# Worked problems in binder design: a TIGR02444 family protein

The target is a TIGR02444 family protein from Caulobacterales, and the binder is a 71-residue minibinder. Every structure and every binding effect described here is computed; none has been measured.

Target sequence: MRLWQWALEVYVRPSVAGACLSLQDGHGQNVPYLLWAAWRASEGRAADVKAAAQLVRRWDAEVGSPLRAIRRAIKPAWPGIDDGAREDFRNAVKDIELHGEKVLMESLEALSGEPGPALDVFDTLLEAARASGDPPRDGALRALSDALGGPAA

Starting binder sequence: SEEIERLLEELAETKDPEEARRIVMEIVELLRELRERGGISEEEKEYYLEVIMRIAVHNDNYYPYGFFGAV

Folding the sequences together gives this model.
């Protein structure tokens, strides 16, 4: 399955979304990057994990985080700016953020090898987290691994 | 599919996070069934999943259905 479609399918599950938000907000992790790692493990695809982590870091620094900051800055009412117009503009920023995550995930898929025998999801998540910086505490990655191991279909 | 589009409209209109979650799971199950019997393409399934995510990111009240890393 293509990475973007796989990610959409797993993220609609509340347990997966919750584990991802905990990793991001509590542990400074990049969710598209970790979902890529879990996906490549489930399909048994090789990757240059260090190159992937560097790509994600640059994309987040130059594109992802600045867009998020704009979206957060325009969440409250702004004196002198029409509330409806501001909310519509903020929704457009959210659409751009989502599209940017698709671009990143498609680029990470292009770095990935051909399908093979499945890899351990938790071990692959841990490898990815270590390649991007300080590893998160084990409980948070285990929660994501367990949530992804839920209903197969 | 007309049934999927009706459910998407209900999703966009609801203000109740539990109702939103139930509707999302209903759409996901319907998409899975249609794919298994060849009633939709993989591209059509992806399209509908993208629509679910756009609706979810537009509504801050759908926690935990915020988009990847956006909350």
């Amino acid at each position: 399955m293509r990475l973007w479609q796989w990610a959409l399918e797993v993220y609609v599950r509340p347990s997966v979304a919750g584990a991802c938000l905990s990793l991001q907000d509590g542990h400074g992790q990049n969710v598209p990057y970790l979902l890529w790692a879990a996906w490549r493990a489930s399909e048994g695809r090789a990757a240059d994990v260090k190159a992937a982590a560097q790509l994600v870091r640059r994309w987040d620094a130059e594109v992802g985080s600045p867009l998020r900051a704009i979206r957060r800055a325009i969440k409250p009412a702004w004196p002198g700016i029409d509330d409806g117009a501001r909310e519509d503009f903020r929704n457009a920023v959210k659409d751009i953020e989502l599209h940017g995550e698709k671009v990143l995930m498609e680029s990470l898929e292009a770095l990935s090898g051909e399908p093979g025998p499945a890899l351990d999801v938790f071990d692959t998540l841990l490898e990815a987290a270590r390649a991007s910086g300080d590893p998160p505490r084990d409980g948070a990655l285990r929660a994501l691994s367990d949530a992804l191991g839920g209903p197969a279909a | 599919s007309e049934e999927i589009e009706r459910l998407l409209e209900e999703l966009a209109e609801t203000k109740d996070p539990e109702e939103a979650r139930r509707i999302v799971m209903e759409i996901v199950e319907l998409l899975r069934e249609l794919r298994e019997r060849g009633g939709i393409s993989e591209e059509e399934k992806e399209y509908y999943l993208e629509v679910i995510m756009r609706i979810a990111v537009h509504n801050d009240n759908y926690y935990p259905y915020g988009f990847f890393g956006a909350v």

The starting design sits mainly against target helices. Its helix 2 places Arg21 on target Pro14, and Val24 and Val28 on Val12. Helix 3 runs Glu42, Lys45, Glu46, Leu49, Glu50 and Met53 along a stretch from Trp4 to Tyr11, then reaches Asn91, Lys94 and Asp95 with Val57 and His58. The C-terminal loop adds Asp60, near Lys75, Arg90 and Lys94, and Phe68, which rests among Trp4, Tyr11, Val31, Pro32, Leu35 and Glu101.

In each round, replacements are made on the best design so far, called the parent. The problem is to guess how the new design compares with it.

## Round 1: M25I, L49M, G69A

In the parent, Met25 (helix 2) makes slight contact with target Val12, Leu49 (helix 3) lies on Leu8 and Glu9, and the backbone of Gly69 (loop) hydrogen-bonds to Gln24 and Arg68. What do two nonpolar swaps and an added methyl group do together?

Result: Predicted affinity is essentially unchanged, and the parent stays. Ile25 now rests on Pro14 and Met49 keeps both of its neighbors, but Ala69 loses its backbone bonds. Nearby, Glu42 loses its bond to Gln5, and Glu46 and Glu50 lose their packing on Trp4. Similar nonpolar character at 25 and 49 may explain part of the tolerance.

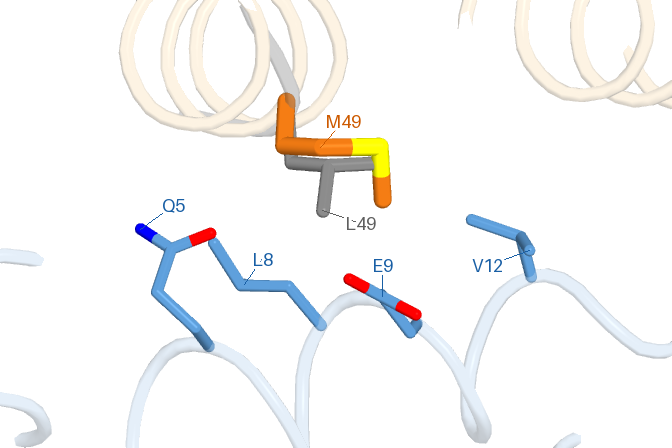
Close-up of L49M with target residues Gln5, Leu8, Glu9 and Val12; the old side chain is gray, the new one orange and the target blue. Here and below, any dashes link polar atoms that lie close in one sampled model; some don't hold up in repeat predictions, and the text doesn't count them.

## Round 2: M53R, D60P, G66H

Met53 (helix 3) packs against target Leu8 and Tyr11. Asp60 (loop) forms salt bridges with Lys75, Arg90 and Lys94, and the backbone of Gly66 (loop) bonds to Tyr11. Can the interface absorb all three replacements?

Result: The calculation favors neither design, so the parent is kept. Arg53 covers Leu8, Tyr11 and also Leu98, while Pro60 has no steady target contact and His66 only grazes Tyr11 and Leu21. The long arginine side chain may offset some of the lost contacts, though the trio cannot be separated.

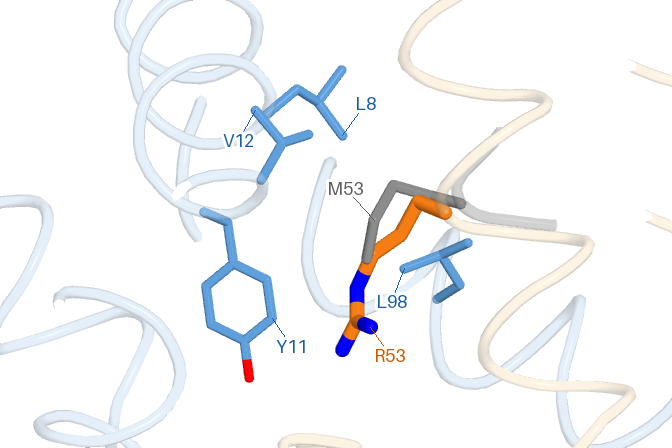
Close-up of M53R with target residues Leu8, Tyr11, Val12 and Leu98.

## Round 3: L49S

Leu49, in the middle of helix 3, lies on target Leu8 and Glu9. What follows when this nonpolar side chain becomes a small polar one?

Result: The replacement is disfavored by the calculation, and the parent stays. Ser49 gains a hydrogen bond to Gln5 but gives up its packing, and the whole binder shifts on the target. Glu42 loses its bond to Gln5 and Glu46 its packing on Trp4. Serine probably offers too little nonpolar surface beside Leu8.

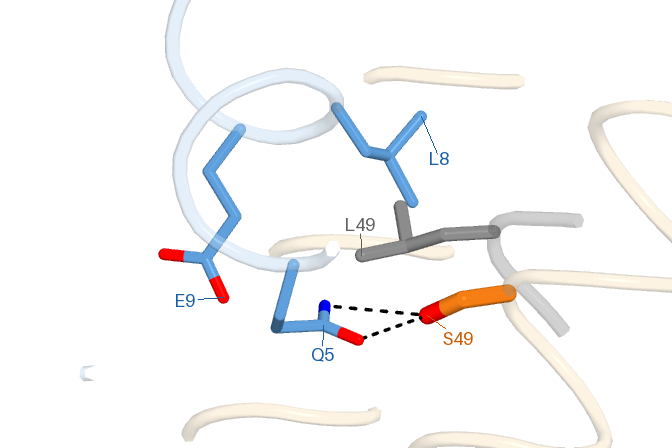
Close-up of L49S with target residues Gln5, Leu8 and Glu9.

## Round 4: E46K, L49V, Y65F

Glu46 (helix 3) forms salt bridges with target Arg2 and Lys102 and packs on Trp4 and Gln5. Leu49 lies on Leu8 and Glu9. Tyr65 (loop) packs on Val12 and hydrogen-bonds to its backbone. How does the combination rank?

Result: It ranks lower than the parent, which is retained. Lys46 sits near like-charged Arg2, and Val49 keeps only Leu8. As the pose shifts, Phe65 settles among Trp4, Ala7, Leu8, Tyr11 and Leu35. The charge reversal at 46 is a plausible cost, but no single replacement can be blamed.

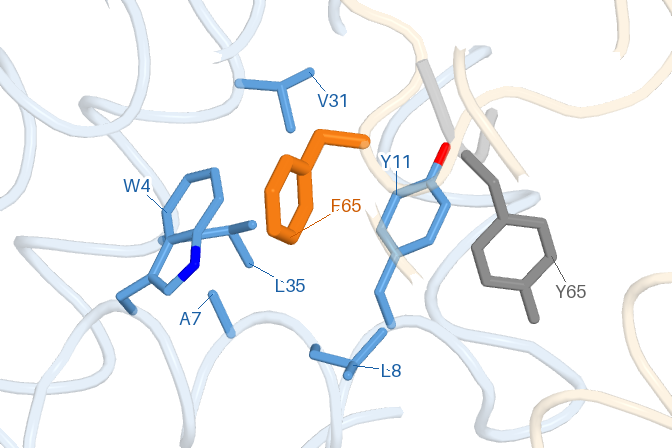
Close-up of Y65F, with the old binder laid onto the new pose and target residues Trp4, Ala7, Leu8, Tyr11, Val31 and Leu35.

## Round 5: R32V, E42A, V71W

Arg32 (helix 2) has no steady target contact. Glu42 (helix 3) hydrogen-bonds to target Gln5, and the backbone of Val71, the last residue, bonds to Arg72. Does a large aromatic ring at the end of the chain change the ranking in this company?

Result: Predicted binding holds level, so nothing is carried forward. Val32 still finds no steady partner, Ala42 hardly meets Gln5, and Trp71 only brushes Leu21, Gln24, Arg68 and Arg71. The ring's size seems to bring no firm contact here.

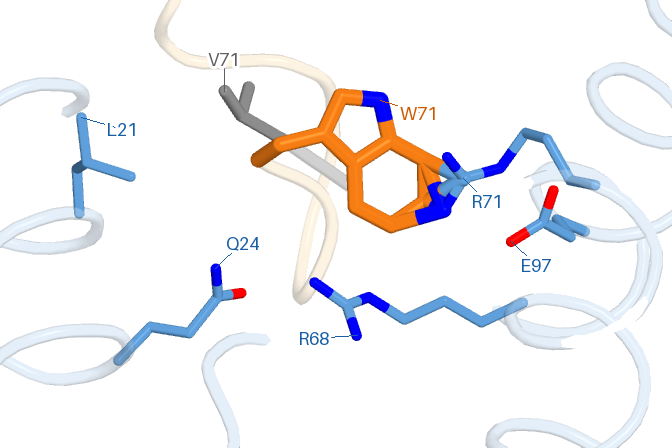
Close-up of V71W with target residues Leu21, Gln24, Arg68, Arg71 and Glu97.

## Round 6: D60G

Asp60, in the loop after helix 3, forms salt bridges with target Lys75, Arg90 and Lys94. Glycine has no side chain to replace them. What is the effect of this change alone?

Result: The two designs score about equally, and the parent keeps Asp60. Gly60 has no steady target contact. The contacts alone do not explain why losing three charge pairings costs so little.

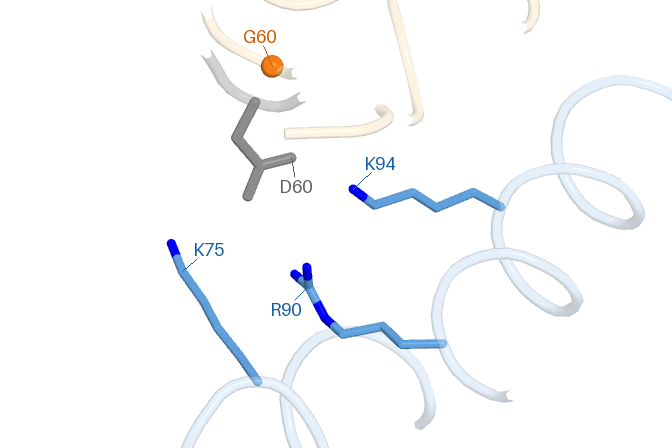
Close-up of D60G with target residues Lys75, Arg90 and Lys94.

## Round 7: R54K

Arg54 (helix 3) makes only slight contact with target Asp95 and Leu98. Lysine keeps the positive charge on a different side chain. Does that matter?

Result: No clear difference is predicted, and the parent is unchanged. Lys54 packs on Asp95 and forms a salt bridge with it, while Glu50 loses its packing on Trp4. The gain and the loss may cancel.

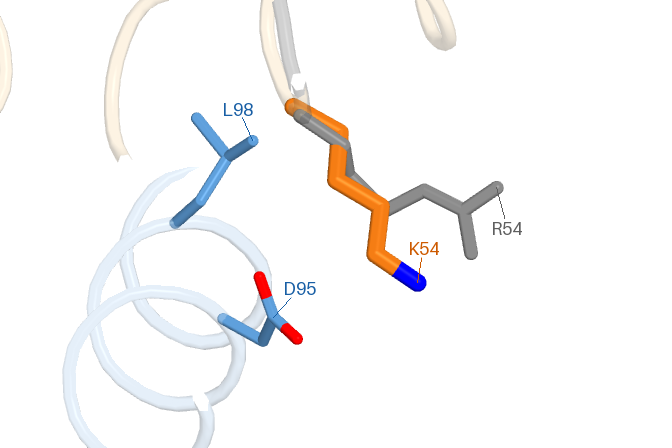
Close-up of R54K with target residues Asp95 and Leu98.

## Round 8: M25Q

Met25 (helix 2) makes slight contact with target Val12. Glutamine is similar in length but polar. How does it compare?

Result: Predicted affinity increases, and Gln25 is carried into the new parent. Its side chain hydrogen-bonds to the backbone of Val12, and Tyr65 now packs on Ala17. A polar side chain can form a bond that methionine could not, which likely accounts for some of the gain.

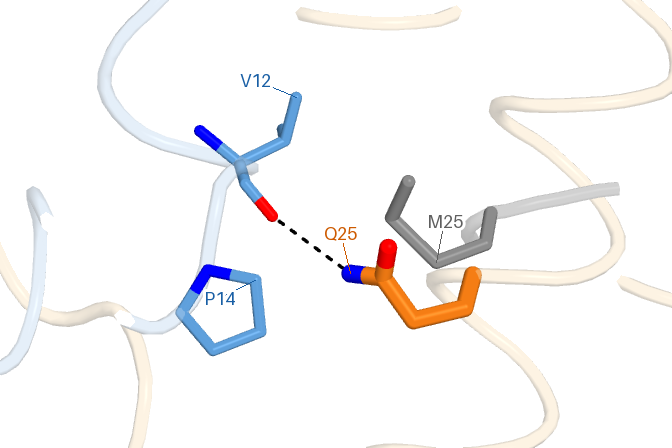
Close-up of M25Q with target residues Val12 and Pro14.

## Round 9: E42D

Glu42 (helix 3) hydrogen-bonds to target Gln5 but lies near like-charged Glu9. Aspartate has the same charge on a shorter side chain. Is the shorter acid better, worse or equal?

Result: It is neither superior nor inferior by the score, so Glu42 stays. Asp42 makes only slight contact with Gln5, probably because it is shorter. Elsewhere, the backbone of Tyr65 gains a bond to Tyr11.

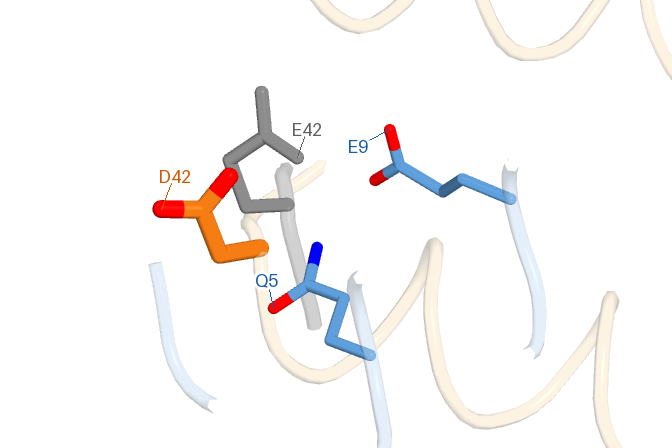
Close-up of E42D with target residues Gln5 and Glu9.

## Round 10: Q25L, R32E, F68L

Gln25 hydrogen-bonds to the backbone of target Val12, and Arg32 has no steady contact. Phe68 (loop) packs on Arg71, Glu97, Leu98 and Glu101, with a backbone bond to Gln24. What happens when all three change?

Result: Predicted affinity stays about where it was, and the parent is kept. Leu25 only skims Val12, Glu32 lies near like-charged Glu9, and Leu68 packs on Lys94 and Glu97 with a backbone bond to Arg71. These contacts do not explain why the score holds up.

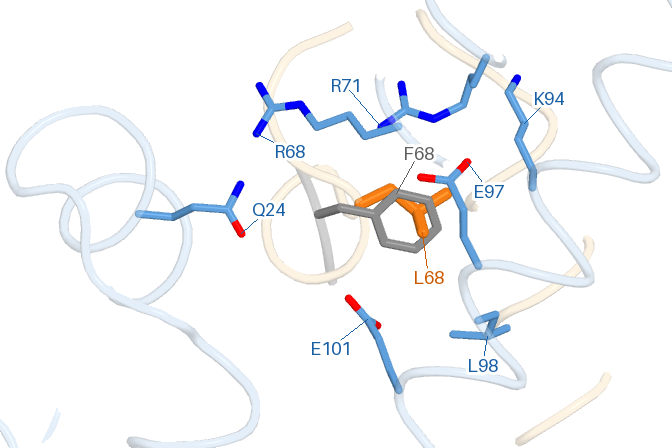
Close-up of F68L with target residues Gln24, Arg68, Arg71, Lys94, Glu97, Leu98 and Glu101.

## Round 11: K45Y, V57Y, H58E

All three positions are in helix 3. Lys45 packs on target Glu9 and forms a salt bridge with it, and the backbone of Val57 bonds to Lys94. His58 packs on Asn91, Lys94 and Asp95, and hydrogen-bonds to Asp95 and to the backbone of Asn91. How do two tyrosines and an acid fare?

Result: The trio is predicted to weaken binding by a large margin, and the parent stays. Tyr45 packs on Gln5 and Glu9 and bonds to Glu9, while Tyr57 gains bonds to Arg71 and Glu97. Glu58, however, keeps only a backbone bond to Lys94 and sits near Asp95. That repulsion between like charges is a likely contributor, though its share is not isolated.

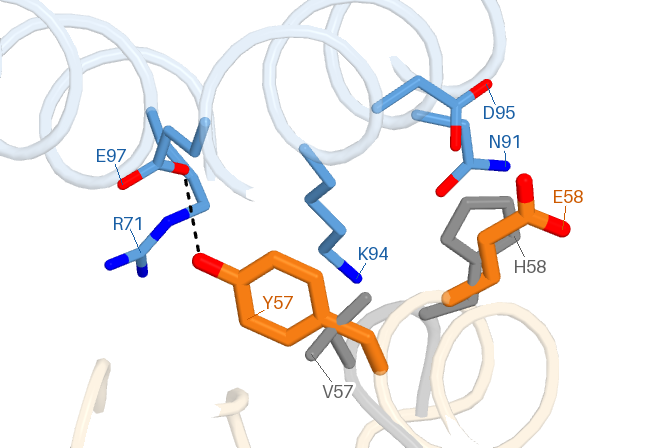
Close-up of H58E and V57Y with target residues Arg71, Asn91, Lys94, Asp95 and Glu97.

## Round 12: H58Y, Y63S, F67Y

His58 has the contacts just described. Tyr63 (loop) has no steady target contact, and Phe67 (loop) packs on Trp4, Tyr11, Leu35, Leu98 and Glu101. Does the interface accept these replacements?

Result: The new design is inferior by the score, and the parent is retained. Tyr58 still packs on Asn91 and Asp95 and bonds to Asp95, but loses Lys94. Ser63 remains without a partner, and Tyr67 keeps only Glu101. Tyrosine's polar hydroxyl may suit the largely nonpolar surroundings of Phe67 poorly.

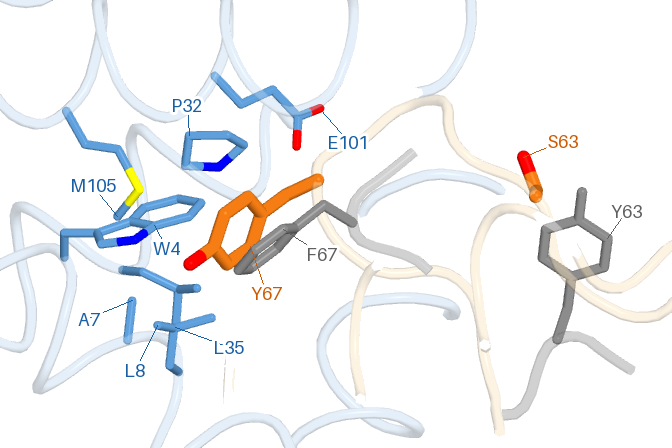
Close-up of F67Y and Y63S with target residues Trp4, Ala7, Leu8, Pro32, Leu35, Glu101 and Met105.

## Round 13: M53A, A70I, V71D

Met53 (helix 3) packs on target Leu8, Tyr11 and Leu98. Ala70 (loop) lightly meets Gln24, Asp25 and Arg71, and the backbone of Val71 bonds to Arg72. One side chain shrinks, one grows and one gains a negative charge. What is the net effect?

Result: The trio is favored by the calculation, and Ala53, Ile70 and Asp71 all enter the new parent. Ala53 keeps only Leu98, but Ile70 packs on Arg71, Lys94, Glu97 and Leu98. Asp71 forms salt bridges with Arg71 and Arg72. An acid beside two arginines is a good charge match and may help, though the three effects are not separated.

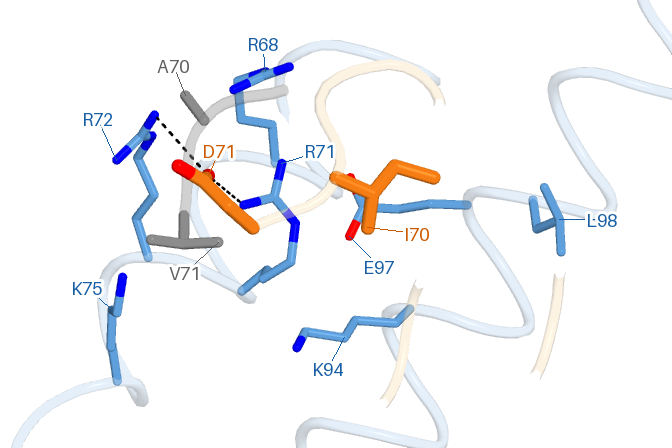
Close-up of V71D and A70I with target residues Arg68, Arg71, Arg72, Lys75, Lys94, Glu97 and Leu98.

## Round 14: K45R

Lys45 (helix 3) forms a salt bridge with target Glu9. Arginine is also positively charged, but bulkier. Are the two interchangeable here?

Result: Arginine is predicted to weaken binding, so Lys45 stays. Arg45 keeps the salt bridge and also packs on Glu9, while Asp71 gains a salt bridge with Arg68. Nothing in these contacts explains the drop.

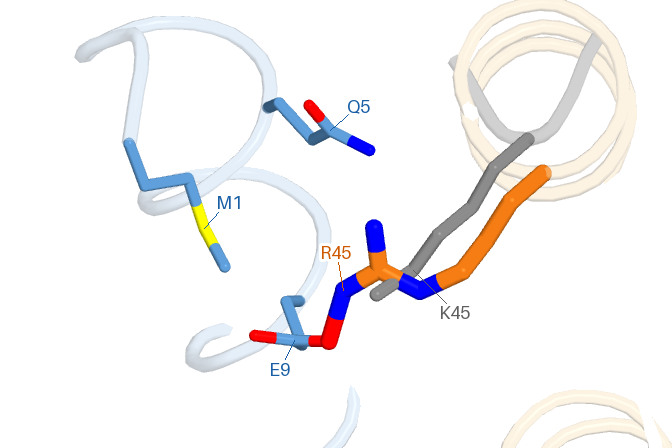
Close-up of K45R with target residues Met1, Gln5 and Glu9.

## Round 15: R32K, E46T, V57N

Arg32 still has no steady contact. Glu46 forms a salt bridge with target Arg2 and packs on Trp4. Val57 packs on Lys94, with a backbone bond to the same residue. Where does this set land?

Result: It ranks level with the parent, which does not change. Lys32 and Thr46 make only slight contacts, and Asn57 keeps its backbone bond but loses its packing. Arg54 also loses a salt bridge with Asp95, while Lys45 gains packing on Glu9. Gains and losses may roughly balance.

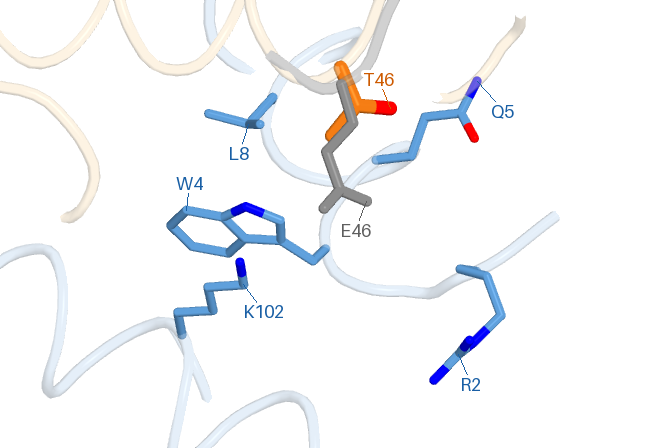
Close-up of E46T with target residues Arg2, Trp4, Gln5, Leu8 and Lys102.

## Round 16: V24A, R32K, E46T

Two replacements return, now with V24A in place of V57N. Val24 (helix 2) packs on target Val12; Arg32 and Glu46 are as before. Does the change of partner alter the ranking?

Result: Predicted affinity increases, and Ala24, Lys32 and Thr46 join the new parent. Ala24 still packs on Val12, Lys32 packs on Glu9, and Thr46 hydrogen-bonds to Gln5. Gln25 adds packing on Val12 and Arg13, and Val28 on Glu9. Pairing Lys32 with acidic Glu9 suits their charges, but the gain belongs to the set.

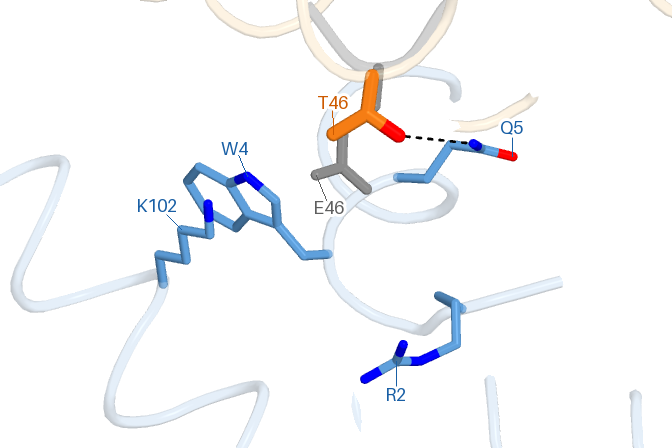
Close-up of E46T with target residues Arg2, Trp4, Gln5 and Lys102.

## Round 17: K32N, D60E, G69D

Lys32 packs on target Glu9 but lies near like-charged Arg13. Asp60 forms salt bridges with Arg90 and Lys94, and the backbone of Gly69 bonds to Arg68. How does this mix of changes in charge and size compare?

Result: The design ranks lower, and the parent stands. Asn32 hydrogen-bonds to Glu9, Glu60 keeps only Arg90, and Asp69 has just slight contacts. Tyr63 also loses its packing on Val12 and its bond to that residue's backbone. These lost contacts may explain the drop, but the set does not show which matters most.

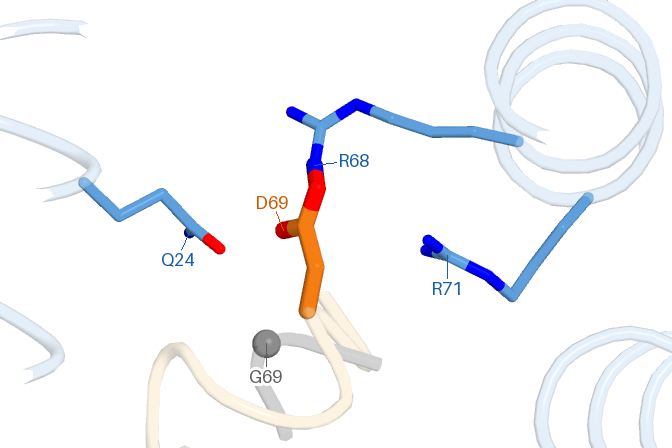
Close-up of G69D with target residues Gln24, Arg68 and Arg71.

## The final design

The best design is the parent set in Round 16. It carries V24A, M25Q, R32K, E46T, M53A, A70I and V71D, and its predicted affinity is far better than that of the start. The modelled interface is confident, but whether the protein really binds is unknown.

Final binder sequence: SEEIERLLEELAETKDPEEARRIAQEIVELLKELRERGGISEEEKTYYLEVIARIAVHNDNYYPYGFFGID

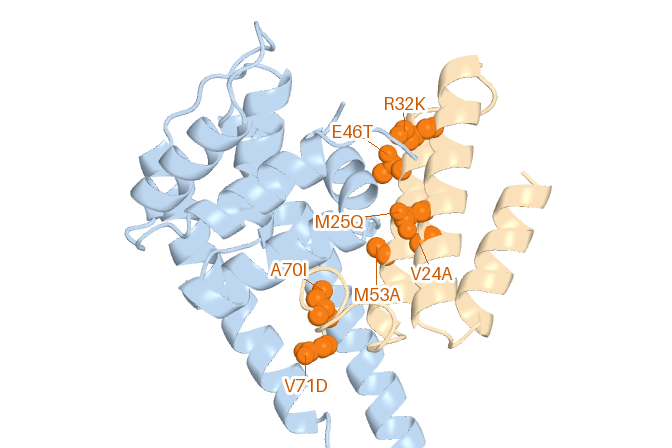
The whole final complex, with the target pale blue, the binder pale orange and the side chains that differ from the start as orange spheres.

## What this target wants from a binder

The predictions favor a nonpolar side chain at position 49, against target Leu8: serine alone ranks lower, while methionine is tolerated in a set. At 25, glutamine bonding to the backbone of Val12 is the clearest single gain, although leucine holds level in a mixed set. Lysine is preferred at 45, near Glu9, since even arginine ranks lower.

Around Trp4, Tyr11 and Leu98, the final model uses Phe67 and Phe68. Tyrosine at 67 appears in a losing set, but leucine at 68 appears in a level one, so the need for an aromatic ring at 68 is unproven. Ile70 and Asp71 arrive together in a winning set, and the acid suits Arg71 and Arg72.

Some positions look forgiving. Asp60 can become glycine, Glu42 aspartate and Arg54 lysine with little predicted change. Thr46 appears in both a level set and a winning one.

The predictions advise against a small polar residue at 49. With less certainty, because the replacements came in sets, they also caution against an acid at 58 beside Asp95, a positive charge at 46 near Arg2, and aspartate at 69.